User: What surface does this minibinder cover on its target, a Trm112 family protein from unclassified Nitrososphaerota?

Target: MNKKMIEILACPIDKHFPLELFELVSKGEVVSEGIIFCTKCSRFYPIIDEIPDMLPDELRDKNQHIEFLKKYKDDLPSKIVNEGLPWHL

Starting binder: SRRFLRLYASIAASARVIEYLEENPDIRREFERKGKNEDLEGILEIAAEAMDISVEEAKEMWGV

Model: It covers a largely hydrophobic surface built from the target's M5, I8 and A10 and the stretch from I48 to L55, with charges at K15 and D53. The binder's first helix lies along that stretch, its second reaches target K15, and its fourth and fifth rest against target I8. All structures and outcomes here are computed rather than measured, with each effect judged by comparing how predicted interfaces score.

User: What does A13L do in the first round?

Model: It scores far below the parent sequence, meaning the best design so far, here the starting binder. Binder A13, at the end of the first helix, makes a backbone hydrogen bond with target A10 and rests against target M54. With leucine, the prediction cannot place the binder reliably. The backbones may approach too closely to admit a large side chain.

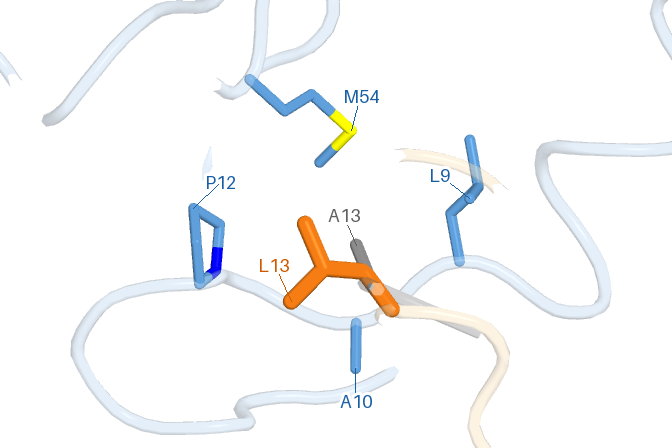
Binder substitution A13L, with the old side chain in gray, the new one in orange, and target L9, A10, P12 and M54 in blue. Dashes in these pictures mark polar contacts in a single prediction; the description keeps to bonds found in a majority of the models.

User: How about S14A, next door?

Model: This scores above the parent sequence and is carried forward. Binder position 14 sits in the loop between the first two helices, where serine and alanine both only graze target I8 and L9. The contacts do not explain the gain, though a methyl group may suit these nonpolar neighbors better than a hydroxyl.

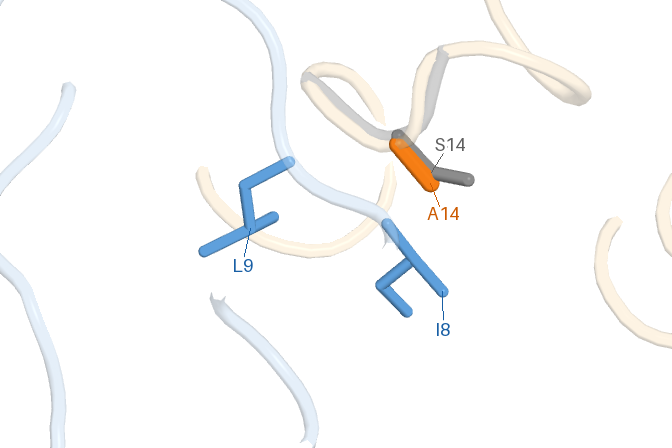
Binder substitution S14A beside target I8 and L9.

User: What happens with M61I?

Model: It scores about level with the parent sequence, so methionine stays. In the fifth helix, binder M61 lies against target K4, M5 and I8, and isoleucine keeps the latter two. Elsewhere, binder R2 loses its salt bridge to target D53, and binder W62 loses contact with target I8. These contacts appear to be dispensable here.

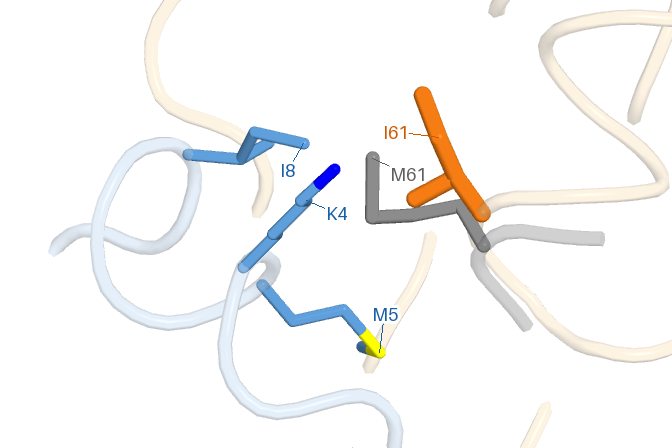
Binder substitution M61I with target K4, M5 and I8.

User: And A13I?

Model: The design falls far below the parent sequence. Alanine's hydrogen bond to target A10 and contact with target M54 give way to a complex too uncertain to interpret. Isoleucine branches right beside the backbone, and its bulk plausibly obstructs the close approach that alanine allows.

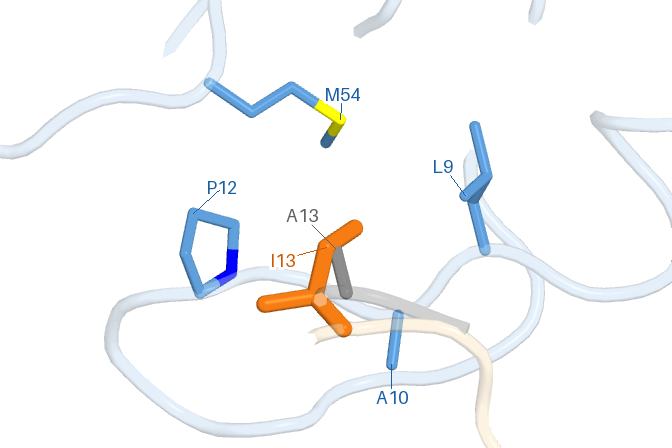
Binder substitution A13I with target L9, A10, P12 and M54.

User: What does R2M change?

Model: The score is essentially unchanged, and the substitution is not kept. Near the start of the first helix, binder R2 forms a salt bridge with target D53 and a hydrogen bond to the backbone of target L59. Methionine makes neither and merely brushes target L55 and L59. The arginine's polar contacts may add little because water competes for the same partners.

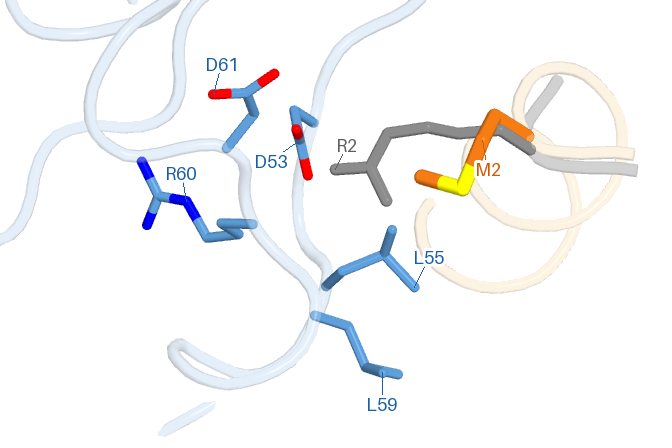
Binder substitution R2M with target D53, L55, L59, R60 and D61.

User: How does A14W fare?

Model: It scores far below the parent sequence. Where the loop alanine only skims target I8 and L9, tryptophan presses against target M5 and I8, while binder W62 loses its contact with that I8. The same loss was tolerated with M61I, so a likelier cause is that the large ring crowds a tight junction. More contact at one residue need not make a better interface.

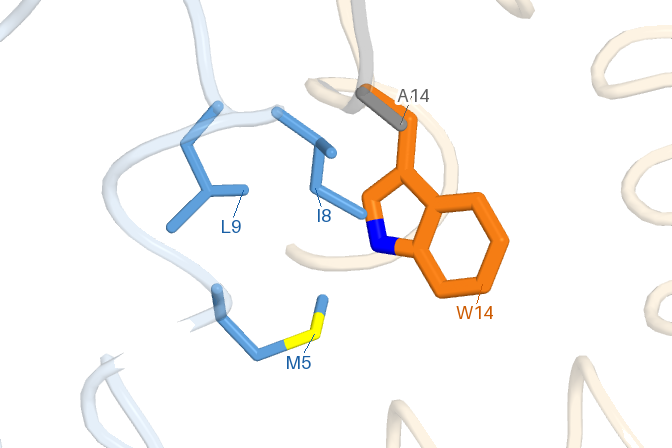
Binder substitution A14W beside target M5, I8 and L9.

User: What about L5K?

Model: It comes out roughly even with the parent sequence, which keeps leucine. Binder L5, in the first helix, leans on target L55, and so does lysine. The hydrocarbon part of lysine can probably stand in for leucine while its charged tip stays in water.

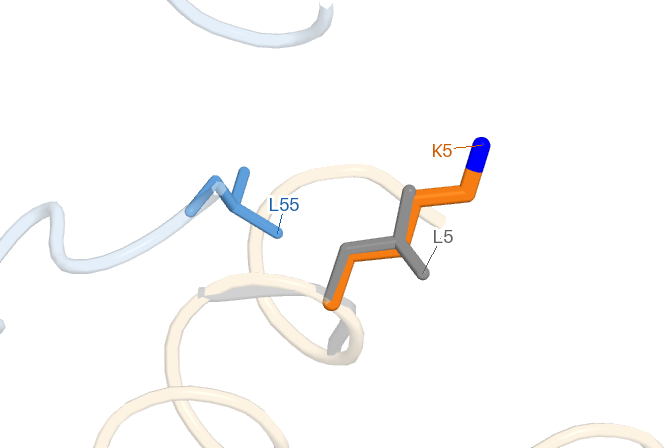
Binder substitution L5K next to target L55.

User: What comes of A13D?

Model: This round ends far below the parent sequence. Aspartate retains the backbone hydrogen bond to target A10 and the contact with target M54, and also reaches target P12. Along the helix, binder A9 loses target M54 and binder S10 loses target P52, while binder R6 gains target L55. That suggests a shifted helix, and a charge among nonpolar residues may add to the cost.

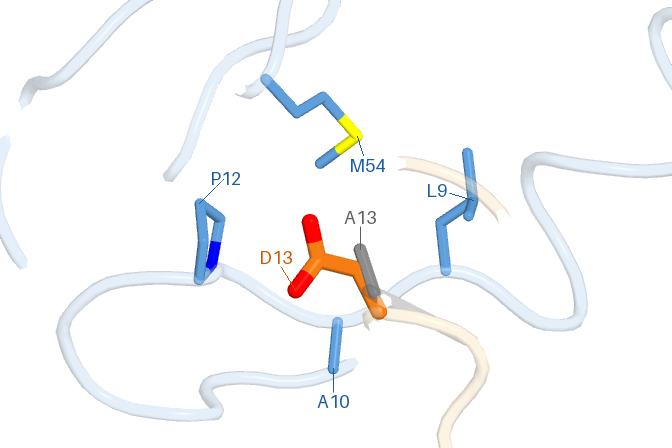
Binder substitution A13D with target L9, A10, P12 and M54.

User: And A15I, in the second helix?

Model: It scores on a par with the parent sequence and is not adopted. Binder A15 makes a backbone hydrogen bond with target I8. Isoleucine preserves it and adds contacts with target I8, A10 and F17. There seems to be room for a larger side chain here, but filling it brings no predicted benefit.

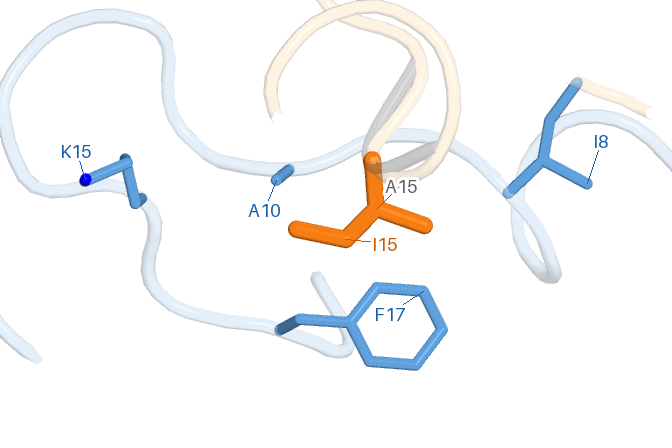
Binder substitution A15I with target I8, A10, K15 and F17.

User: What does R3I do?

Model: The score hardly moves, so arginine remains. Binder R3, in the first helix, lies against target I51, whereas the shorter isoleucine scarcely reaches it. This contact apparently contributes little.

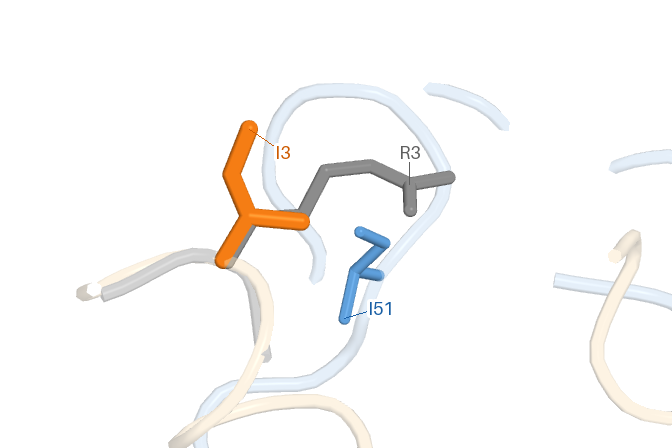
Binder substitution R3I beside target I51.

User: And R3K at the same position?

Model: Lysine also scores about level with the parent sequence and is not kept. It preserves the positive charge and, like arginine, rests on target I51. Together with R3I, this suggests that neither charge nor length matters much at binder position 3.

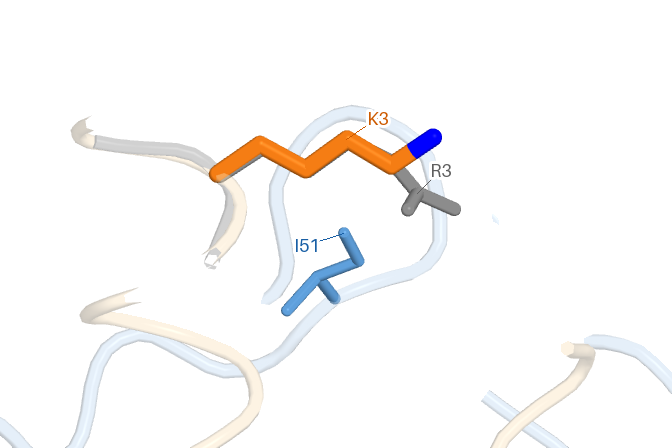
Binder substitution R3K beside target I51.

User: How does A9V turn out?

Model: It scores below the parent sequence. Binder A9 faces target M54 and L55 from the first helix, and valine touches both as well. Meanwhile binder R6 gains contact with target L55 and loses its packing against target I48. Valine's extra bulk may nudge the helix, and its branched shape is also less favorable in helices than alanine.

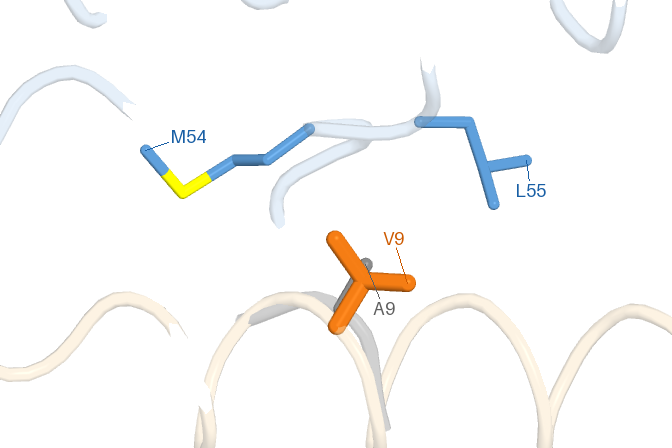
Binder substitution A9V with target M54 and L55.

User: What about A13L now that the parent sequence carries S14A?

Model: Again it scores far below the parent sequence. This time the modelled complex can be read: leucine keeps the hydrogen bond to target A10 and the contact with target M54, and adds target P12. However, binder A9 comes away from target M54 and L55, while binder R6 picks up that L55. Leucine seems to prop the helix off the surface.

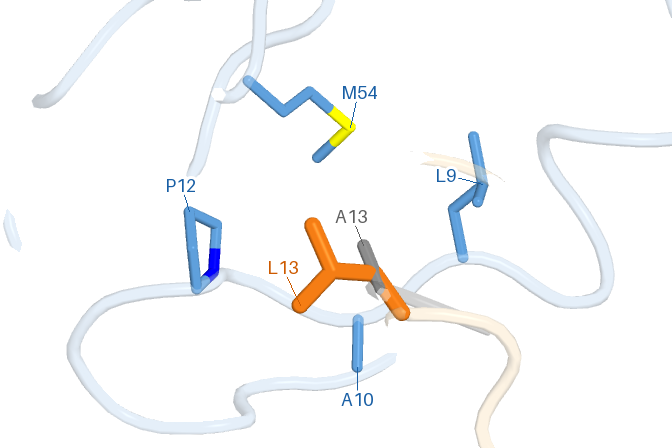
Binder substitution A13L with target L9, A10, P12 and M54.

User: What happens with A13Q?

Model: Glutamine lands far below the parent sequence too. It holds alanine's contacts with target A10 and M54 and adds target P12, with no changes elsewhere, so the contacts alone do not explain the drop. Since nonpolar, charged and neutral polar replacements all fare badly, size is the likeliest common cause.

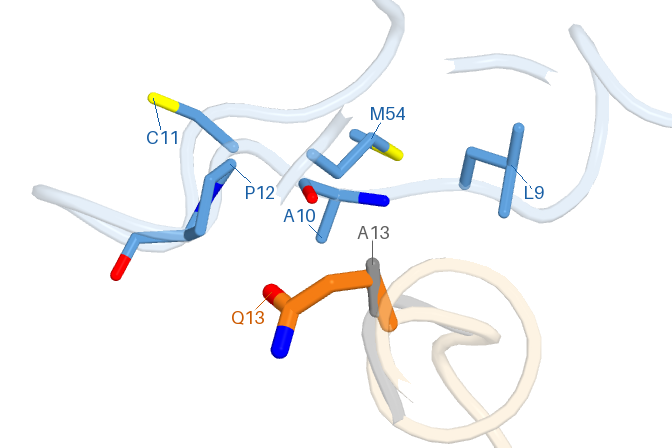
Binder substitution A13Q with target L9, A10, C11, P12 and M54.

User: And E22D?

Model: There is no real difference in score, and glutamate stays. Binder E22, in the second helix, forms a salt bridge with target K15, as does the shorter aspartate. The flexible lysine can probably adjust to either length.

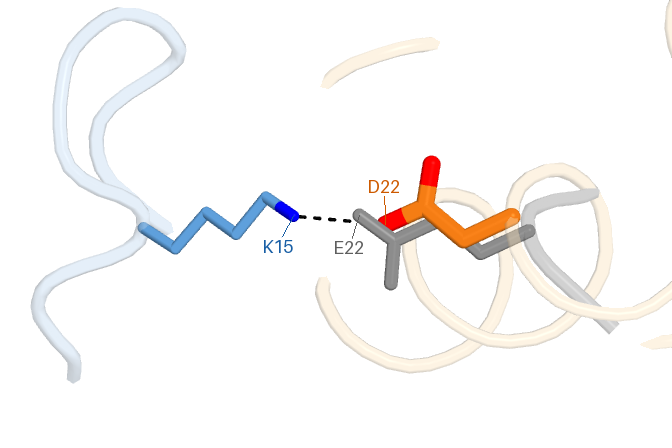
Binder substitution E22D next to target K15.

User: What does L7M give?

Model: It roughly ties with the parent sequence, so leucine is retained. Both side chains sit against target I51 from the binder's first helix. They are nonpolar and similar in size, which probably makes them interchangeable here.

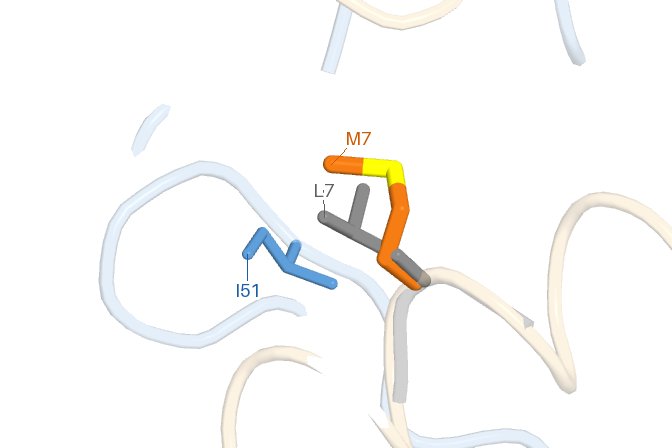
Binder substitution L7M next to target I51.

User: How about S10Y?

Model: It scores above the parent sequence and is kept. Binder S10, in the first helix, contacts only target P52. Tyrosine keeps that contact and extends to target M1, M5 and L9. Elsewhere, binder E22 now also packs against target K15, and binder W62 loses target I8. The ring probably helps by covering a hydrophobic patch that serine is too small to reach.

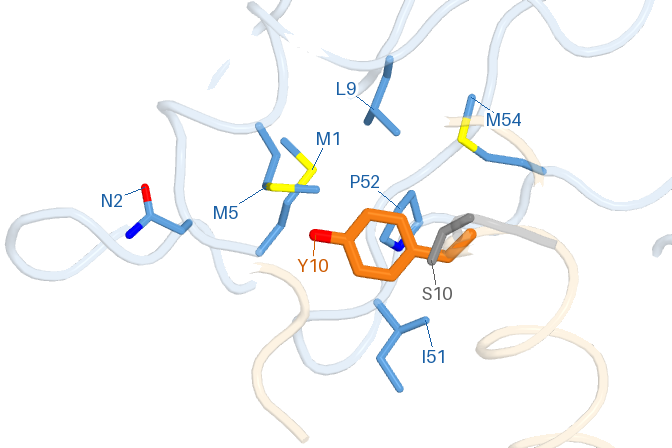
Binder substitution S10Y with target M1, N2, M5, L9, I51, P52 and M54.

User: Which design is best overall?

Model: The one carrying S14A+S10Y, which scores far above the starting binder and has a confidently predicted interface.

Final binder: SRRFLRLYAYIAAAARVIEYLEENPDIRREFERKGKNEDLEGILEIAAEAMDISVEEAKEMWGV

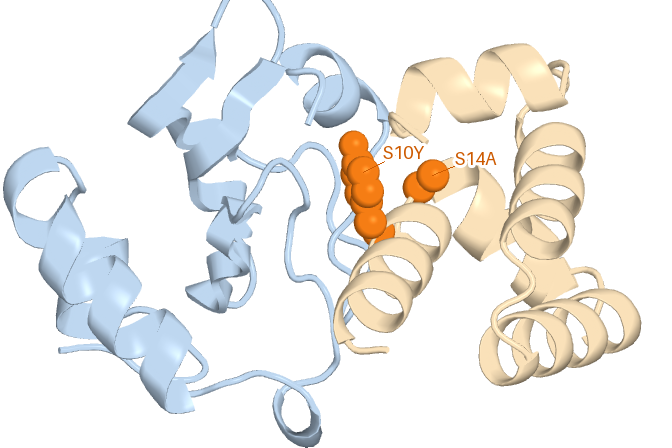
The whole final complex, with the target in pale blue, the binder in pale orange, and the side chains changed by S14A+S10Y as orange spheres.

User: So what does this target want from a binder?

Model: The predictions favor small side chains where the backbones meet, and a large one where there is hydrophobic surface to cover. Binder positions 13 and 15 make backbone hydrogen bonds with target A10 and I8. Alanine is strongly preferred at binder position 13, scores above serine and tryptophan at 14, and scores above valine at 9, against target M54 and L55. At binder position 10, tyrosine is favored over serine, spanning target M1, M5, L9 and P52.

Around this core, binder R6 hydrogen bonds to the backbone of target I48 and I51, while binder I18, M51 and W62 rest on target K15, I8 and M5, respectively. No round varies these, so their importance is untested. Binder positions 2, 3, 5, 7, 15, 22 and 61 accept the substitutions tried without clear gain or loss, although only acidic residues are compared opposite target K15.

What the predictions disfavor is added bulk at the close contacts: valine at binder position 9, tryptophan at 14, and every larger residue tried at 13.